Scientist: The target is a bacterial DUF721 domain-containing protein, possibly just one domain of it. The site is mostly helical, with a short stretch of strand and some loop at its edges, and the starting design is a 93-residue minibinder.

Target sequence: MKQLGEIIRATLKELGIEKPIQQYEALVVWPKVAGEKIAAVTEPRHIINGKLFIKVHNAAWRNELIFHRSELIRKMNQQIGRTVVREIILI

Starting binder: SEELFERFLREFWEEHPEFKRIIGRNYHRMITSGPNSEENRKIAKAFIALINGDGEGGDAAFNEIFSDDELDALEKALKPLKKKKKEYEKLQQ

The predicted pose of the binder on its target:
């Protein structure tokens, strides 16, 4: 229902949560973009001002992911359709 | 116009305070369920579809975000809107 959707969107703005929801999309798409192997050893934790924090449970993969951050950022933003992720922080 | 829509929204929120409450509760549910859970991903995708104005995705989003009781409350709040929308449109001329 388009009228309900317009009112919900306006209400999200009034509550101040529209932008956080839009950034939250990065957490949702991470497993698809990263692929099965990387998703199995990582956990998206949160996103703050374009900084996506990813916990990496495996030291070898942590070292490997450092070199793939720019590509992952590009793929994330392509999947989202907007520039949401500016940085990936491995924790 | 933008001014008339804002007046409509403020009257609507005053008349139906449960609207903000239901949305806020479900946003809180989304952010506390964990980013890797299946439920979290469904709720987040549904909110994103609502924000982006996706037609078919938006309709499915209501079922993913809101309980049957919440949907009933939201729909009851919206029933008189057809009359009020027509009244606001007359004011724009």
């Amino acid at each position: 229902m388009k009228q309900l959707g317009e009112i919900i969107r306006a209400t999200l703005k009034e509550l101040g949560i529209e932008k956080p929801i839009q950034q939250y999309e990065a957490l949702v798409v991470w497993p698809k973009v990263a692929g099965e192997k990387i998703a199995a050893v990582t956990e998206p934790r949160h996103i703050i001002n374009g900084k996506l924090f990813i916990k990496v449970h495996n030291a070898a993969w942590r070292n490997e992911l450092i070199f793939h951050r720019s590509e992952l950022i590009r793929k994330m933003n392509q999947q989202i359709g907007r520039t949401v992720v500016r940085e990936i922080i491995l924790i | 116009s933008e001014e008339l829509f804002e007046r409509f929204l403020r009257e609507f929120w005053e008349e139906h305070p449960e609207f903000k409450r239901i949305i806020g509760r479900n946003y809180h549910r989304m952010i506390t369920s964990g980013p890797n859970s299946e439920e979290n991903r469904k709720i987040a995708k549904a909110f994103i579809a609502l924000i982006n104005g996706d037609g078919e995705g938006g309709d499915a989003a209501f079922n993913e975000i809101f309980s049957d009781d919440e949907l009933d409350a939201l729909e009851k709040a919206l029933k008189p809107l057809k009359k009020k929308k027509k009244e606001y449109e007359k004011l724009q001329q």

Colleague: Every structure and binding outcome here comes from computation, and none from measurement. Each step makes substitutions in the binder and is compared with the parent, the best design so far.

Scientist: The first step is G55E. The binder's Gly55, in helix 4, has no lasting contact with the target. What does glutamate do?

Colleague: Computed binding stays about level. Glu55 forms a salt bridge with target Lys2, while binder Phe62 loses target Met1. An exposed charge pair may gain little, since water already satisfies both partners. The parent stays.

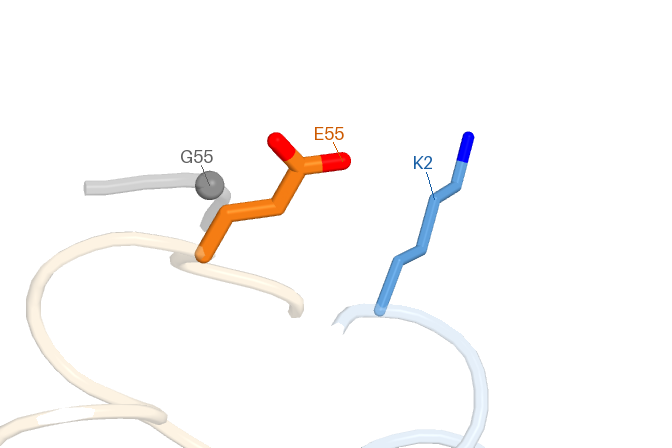
G55E beside target Lys2, with the old side chain gray, the new one orange and target residues blue. Throughout, dashed lines are the polar contacts of just the one model drawn; the text follows the consensus of the predictions, so the two can differ.

Scientist: What about Y27N? Tyr27, in helix 2, rests against target Ile17 and Ile21.

Colleague: The predicted effect is strongly negative, and the binder can no longer be placed reliably. A small polar amide probably cannot replace an aromatic ring over those hydrophobic side chains.

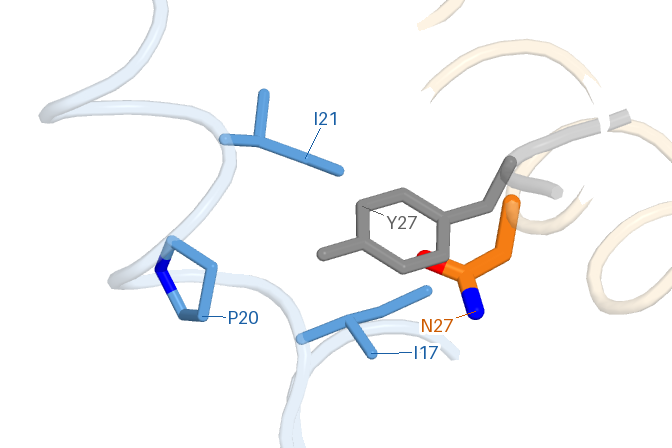
Y27N laid onto the parent's pose, with target Ile17, Pro20 and Ile21.

Scientist: Next come F47L and L50A, both in helix 3. Phe47 contacts target Leu12 and Ile21, and Leu50 contacts target Ile8.

Colleague: The pair scores about the same as the parent and is not kept. Both smaller residues retain those partners, which may explain the tolerance, although contacts with target Val28 and Met1 drop away elsewhere.

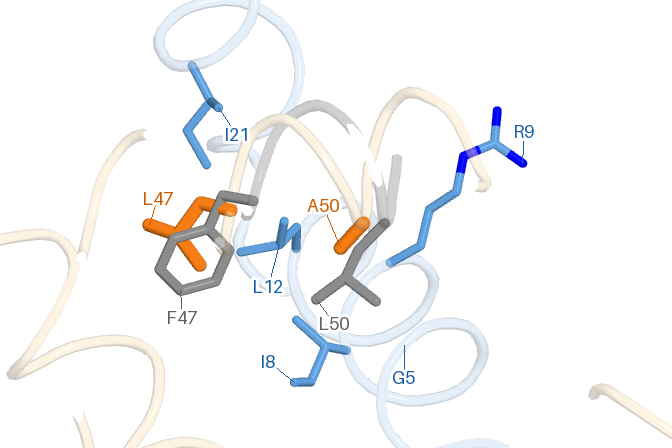
F47L and L50A with target Ile8, Leu12 and Ile21.

Scientist: And K20E with P35A? Lys20, in helix 2, touches target Thr11 and Leu15 and forms a salt bridge with Glu14. Pro35, in a loop, meets target Leu27 and Pro44.

Colleague: Together they are expected to hurt. Glu20 still reaches target Leu15 but puts a negative charge beside Glu14, while Ala35 only grazes target Tyr24 and Pro44. Repulsion and lost packing could both contribute.

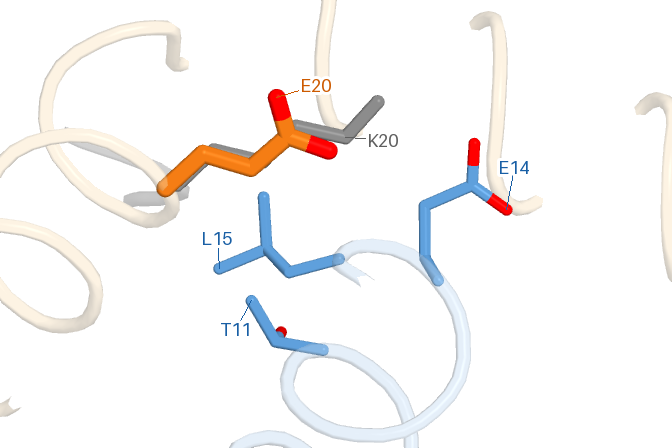
K20E with target Thr11, Glu14 and Leu15.

Scientist: F12Y adds a hydroxyl to a helix 1 ring that lies against target Ile7. What happens?

Colleague: The predicted effect is neutral, so the parent stands. Tyr12 holds no consistent target contact, and binder Leu9 and Phe19 lose target Ala10 and Ile8, respectively. The contact at position 12 seems dispensable.

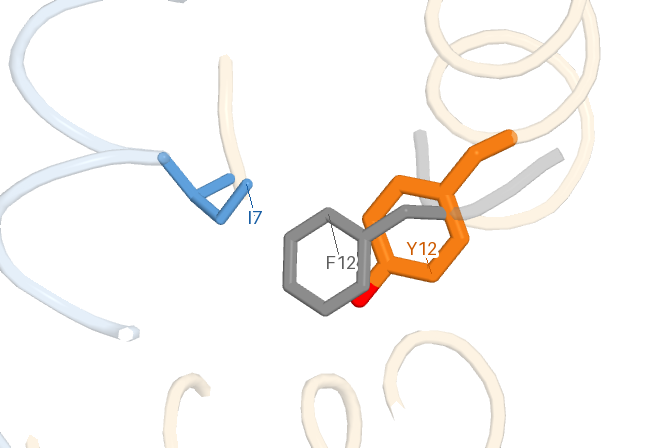
F12Y near target Ile7.

Scientist: How about I23N with K85T? Ile23, in helix 2, sits among target Ile8, Thr11, Leu12 and Leu15. Lys85, in helix 5, just brushes target Gln3.

Colleague: Computed binding goes down sharply, with no dependable pose. Putting a polar amide into that hydrophobic cluster is the likelier cause, though neither substitution is tested alone.

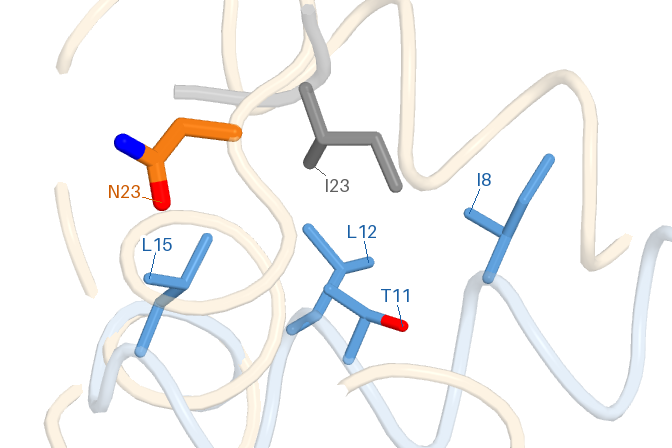
I23N laid onto the parent's pose, with target Ile8, Thr11, Leu12 and Leu15.

Scientist: Now I48A and N52M, in helix 3. Ile48 leans on target Glu25, and Asn52 has only glancing contact with target Arg9 and Arg82.

Colleague: This variant scores below the parent. Ala48 touches target Tyr24 and Glu25, and Met52 reaches Glu25 and Val28. Other contacts shift too: binder Arg41 pairs with target Glu43 but approaches the like-charged Arg45, and binder Met30 trades target Tyr24 for Ile21. The binder may sit less comfortably, but neither substitution can be singled out.

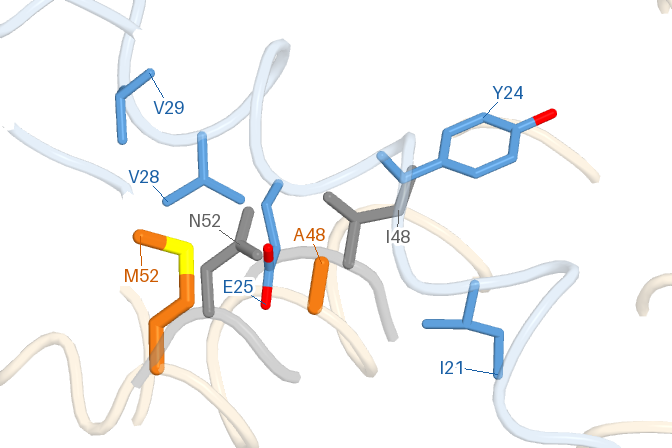
I48A and N52M with target Tyr24, Glu25 and Val28, the old binder laid onto the new pose.

Scientist: What does D59Y do? Asp59, in helix 4, hardly reaches target Met1.

Colleague: Predicted affinity is essentially unchanged, and the parent remains. Tyr59 settles against target Met1 as binder Phe62 lets go of it, so one contact may simply replace another.

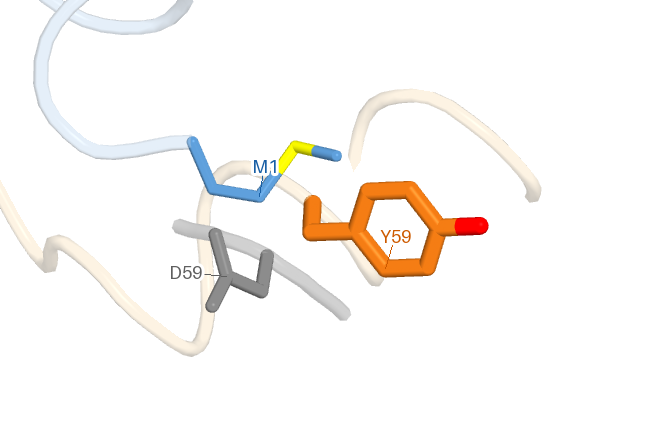
D59Y beside target Met1.

Scientist: Then W13Y with N36K. Trp13, in helix 1, covers target Ala10, Thr11 and Glu14 and hydrogen-bonds to Thr11. Asn36, in a loop, skims target Glu43 and Pro44.

Colleague: The combination is expected to reduce affinity. Tyr13 keeps the hydrogen bond and the Glu14 contact but no longer covers Ala10, and Lys36 gains a salt bridge with target Glu43. Perhaps that charge pair cannot repay the loss of tryptophan's broad ring, though the two effects are not separated.

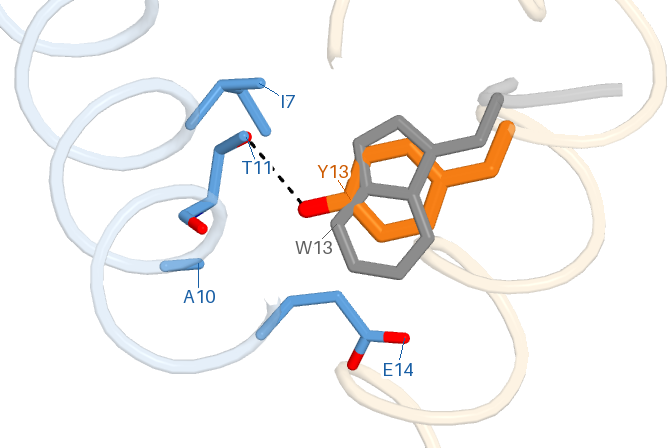
W13Y with target Ala10, Thr11 and Glu14.

Scientist: What of Y27L with L50F? Tyr27 lies over target Ile17 and Ile21, and Leu50 against target Ile8.

Colleague: They score far below the parent, and the placement becomes uncertain. Given the asparagine result, position 27 may need its ring and not merely a hydrophobic group. Phe50 could also be too bulky.

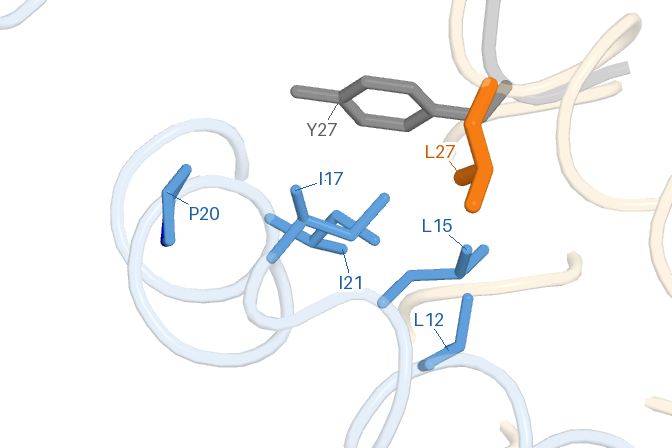
Y27L with target Ile17, Pro20 and Ile21.

Scientist: I48F puts a ring where isoleucine meets target Glu25. How does it fare?

Colleague: Computed binding hardly moves, so it is not adopted. Phe48 spreads across target Ile21, Tyr24, Glu25 and Val28, and binder Tyr27 picks up target Pro20. The contacts do not explain why wider coverage earns nothing.

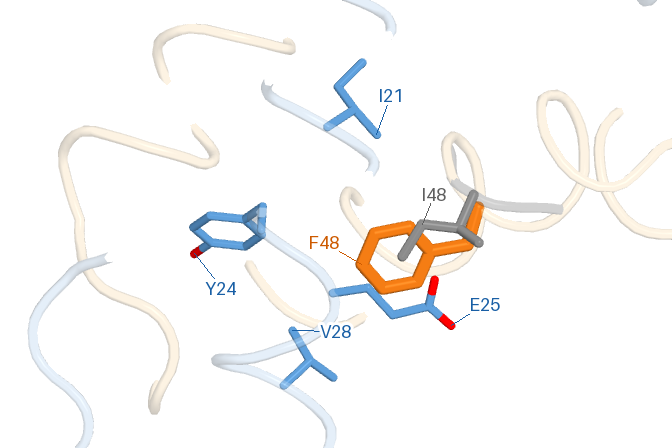
I48F with target Ile21, Tyr24, Glu25 and Val28.

Scientist: And I31H with N52Y? Ile31, in helix 2, touches target Tyr24, while Asn52 lies at the fringe of target Arg9 and Arg82.

Colleague: These are expected to hurt badly, and no credible bound arrangement emerges. Either new ring might crowd the interface. Both variants that enlarge position 52 lose ground, but each carries another substitution.

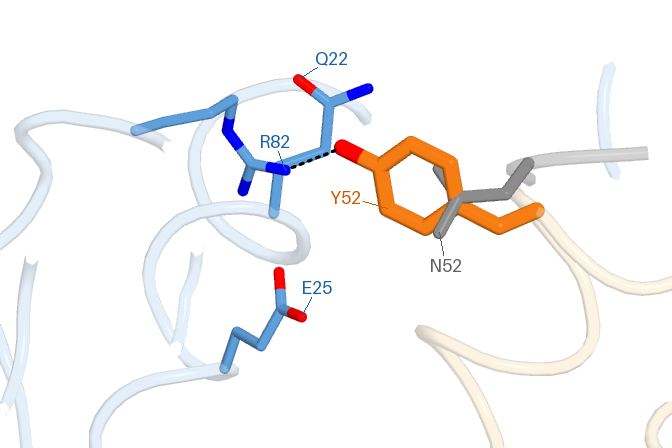
N52Y with target Gln22, Glu25 and Arg82.

Scientist: Next are F19W and I51D. Phe19, in helix 2, contacts target Leu4, Ile7, Ile8 and Thr11. Ile51, in helix 3, contacts target Leu12, Glu18, Ile21 and Gln22, with a backbone hydrogen bond to Arg9.

Colleague: The predicted effect is heavily negative, leaving the pose unresolved. Aspartate would bring a charge close to hydrophobic side chains and target Glu18, and tryptophan may overfill the space at 19. Either could be responsible.

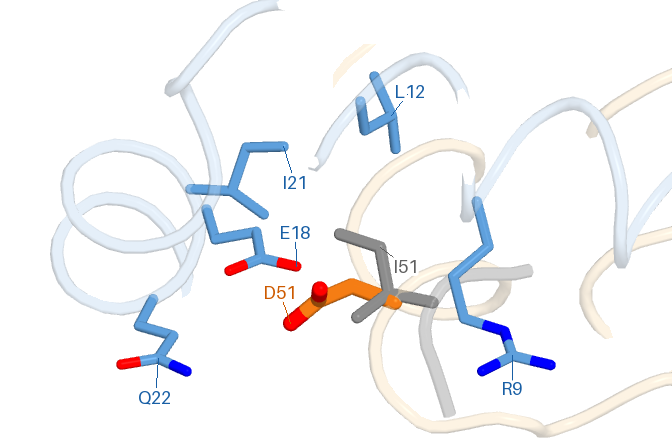
I51D with target Arg9, Leu12, Glu18, Ile21 and Gln22.

Scientist: What about I51L alone, at that same spot between target Leu12, Glu18, Ile21 and Gln22?

Colleague: It scores level with the parent, which stays. Leu51 keeps those neighbours, though the hydrogen bond to target Arg9 and some packing on target Leu4, Ile7 and Ile8 disappear. A hydrophobic residue of equal size appears to serve as well.

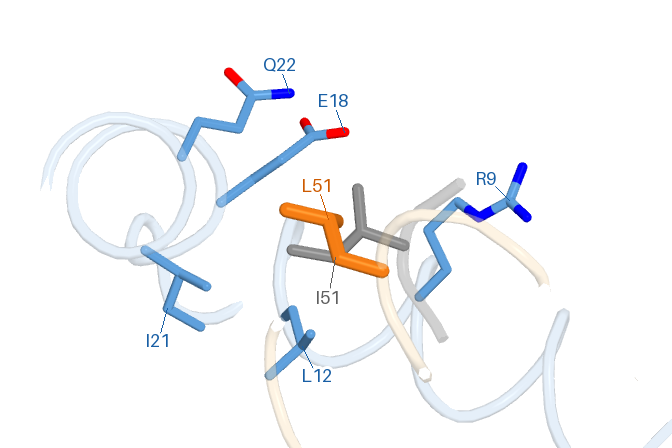
I51L with target Arg9, Leu12, Glu18, Ile21 and Gln22.

Scientist: L9F enlarges a helix 1 residue that touches target Ile7 and Ala10. What follows?

Colleague: It is expected neither to help nor to hurt, and is set aside. Phe9 has the same partners, so the extra bulk apparently finds nothing more to cover.

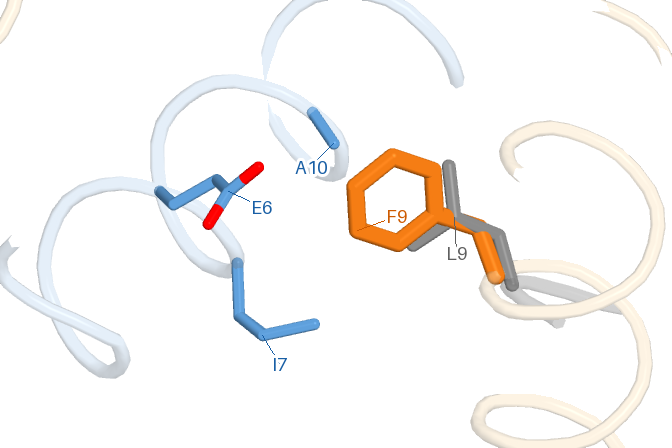
L9F with target Glu6, Ile7 and Ala10.

Scientist: And I31S, where isoleucine rests on target Tyr24?

Colleague: Computed binding is much the same, and the parent is retained. Ser31 makes no regular target contact, so that packing seems optional. The earlier loss with I31H and N52Y therefore probably involves more than removing isoleucine.

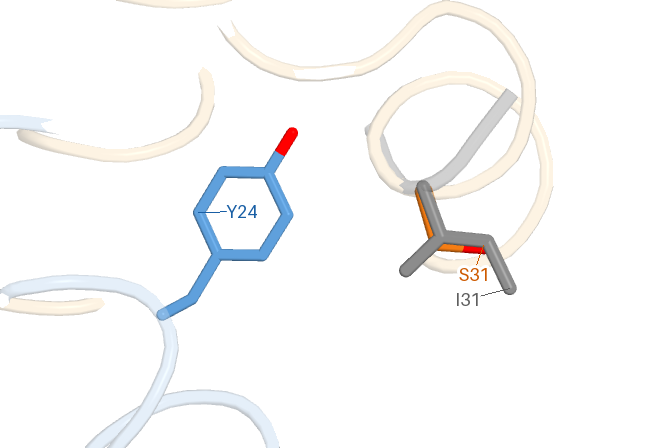
I31S near target Tyr24.

Scientist: Now L50I together with G55E. Leu50 touches target Ile8, and Gly55 has no stable partner.

Colleague: The predicted effect is positive, and this becomes the parent. Ile50 reaches target Gly5, Arg9 and Leu12 as well as Ile8, and binder Asp59 hydrogen-bonds to the backbone of target Gly5. Binder Ile51 loses target Leu12 and Glu18, and Glu55 sits near the like-charged target Glu6. Since G55E alone is neutral, the gain probably comes from isoleucine's branched shape fitting the target helix, or from the combination.

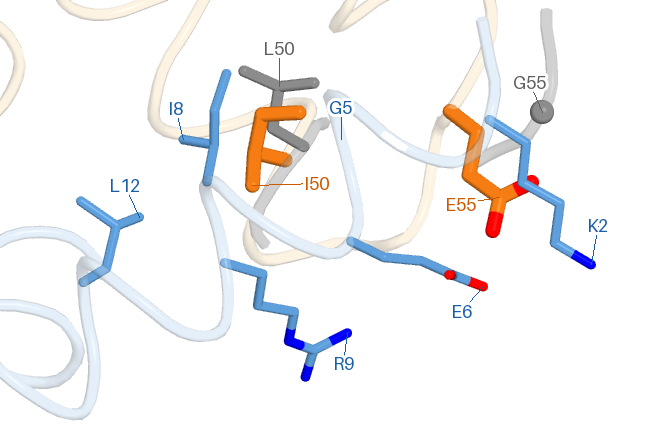
L50I and G55E with target Gly5, Glu6, Ile8, Arg9 and Leu12.

Scientist: What does I51V do? In this parent, Ile51 contacts target Ile21 and Gln22.

Colleague: It is expected to enhance affinity and is carried forward. Val51 keeps both contacts and regains target Glu18, although binder Arg10 loses its salt bridge with target Glu14. A shorter, still hydrophobic side chain may fit better beside Ile50. The leucine comparison used the earlier parent, so this preference could depend on that neighbour.

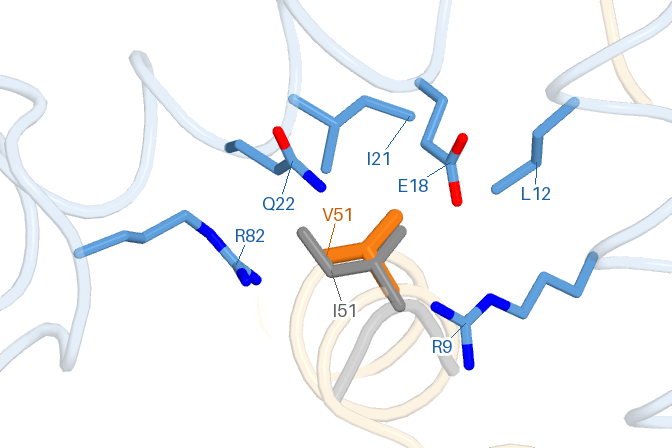
I51V with target Glu18, Ile21 and Gln22.

Scientist: And N40G? Asn40, in helix 3, lies against target Tyr24 and hydrogen-bonds to it.

Colleague: Computed binding goes up, making this the new parent. Gly40 has no persistent target contact, but binder Pro35 now meets target Tyr24, and binder Glu55 is no longer close to target Glu6. Removing the side chain may let the loop settle against the tyrosine, outweighing the lost hydrogen bond.

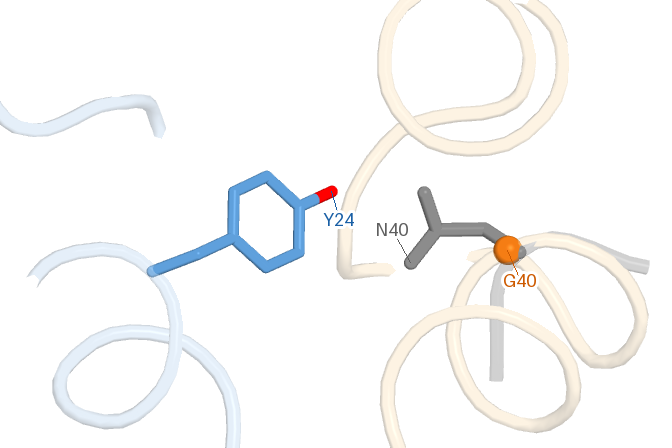
N40G beside target Tyr24.

Scientist: Which design comes out best overall?

Colleague: The one carrying N40G, L50I, I51V and G55E. Its predicted binding is far above the starting design's, and its interface is modelled with confidence.

Final binder: SEELFERFLREFWEEHPEFKRIIGRNYHRMITSGPNSEEGRKIAKAFIAIVNGDEEGGDAAFNEIFSDDELDALEKALKPLKKKKKEYEKLQQ

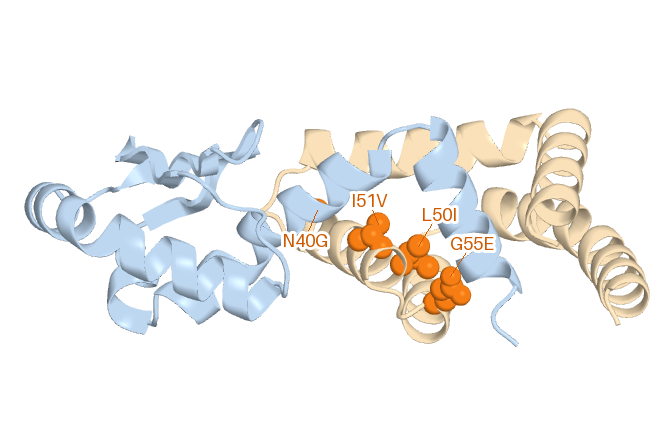
The final complex, with the target pale blue, the binder pale orange and side chains that differ from the start as orange spheres.

Scientist: So what does this target want from a binder?

Colleague: The predictions favor hydrophobic coverage of its helical face. Binder Phe19 and Ile23 cover the stretch from target Leu4 to Leu15, and position 47, as phenylalanine or leucine, meets target Leu12 and Ile21. Tyr27, over target Ile17 and Ile21, has the clearest support, because replacing it alone with asparagine is so costly. Trp13 at target Thr11 and a positive residue at 20 facing target Glu14 also look worth keeping, though the evidence for 13, 19, 20 and 23 comes from paired substitutions.

The predicted gains come with compact side chains: branched Ile50 and Val51, and glycine at 40, leaving room near target Tyr24. Glu55 pairs with target Lys2 in the final model but shows no benefit alone. Extra bulk at 9, 48 or 59 earns nothing, and positions 12 and 31 tolerate losing their contacts. The predictions argue against small polar or charged residues at 23, 27 and 51, a negative charge facing target Glu14 and, more tentatively, large side chains at 52.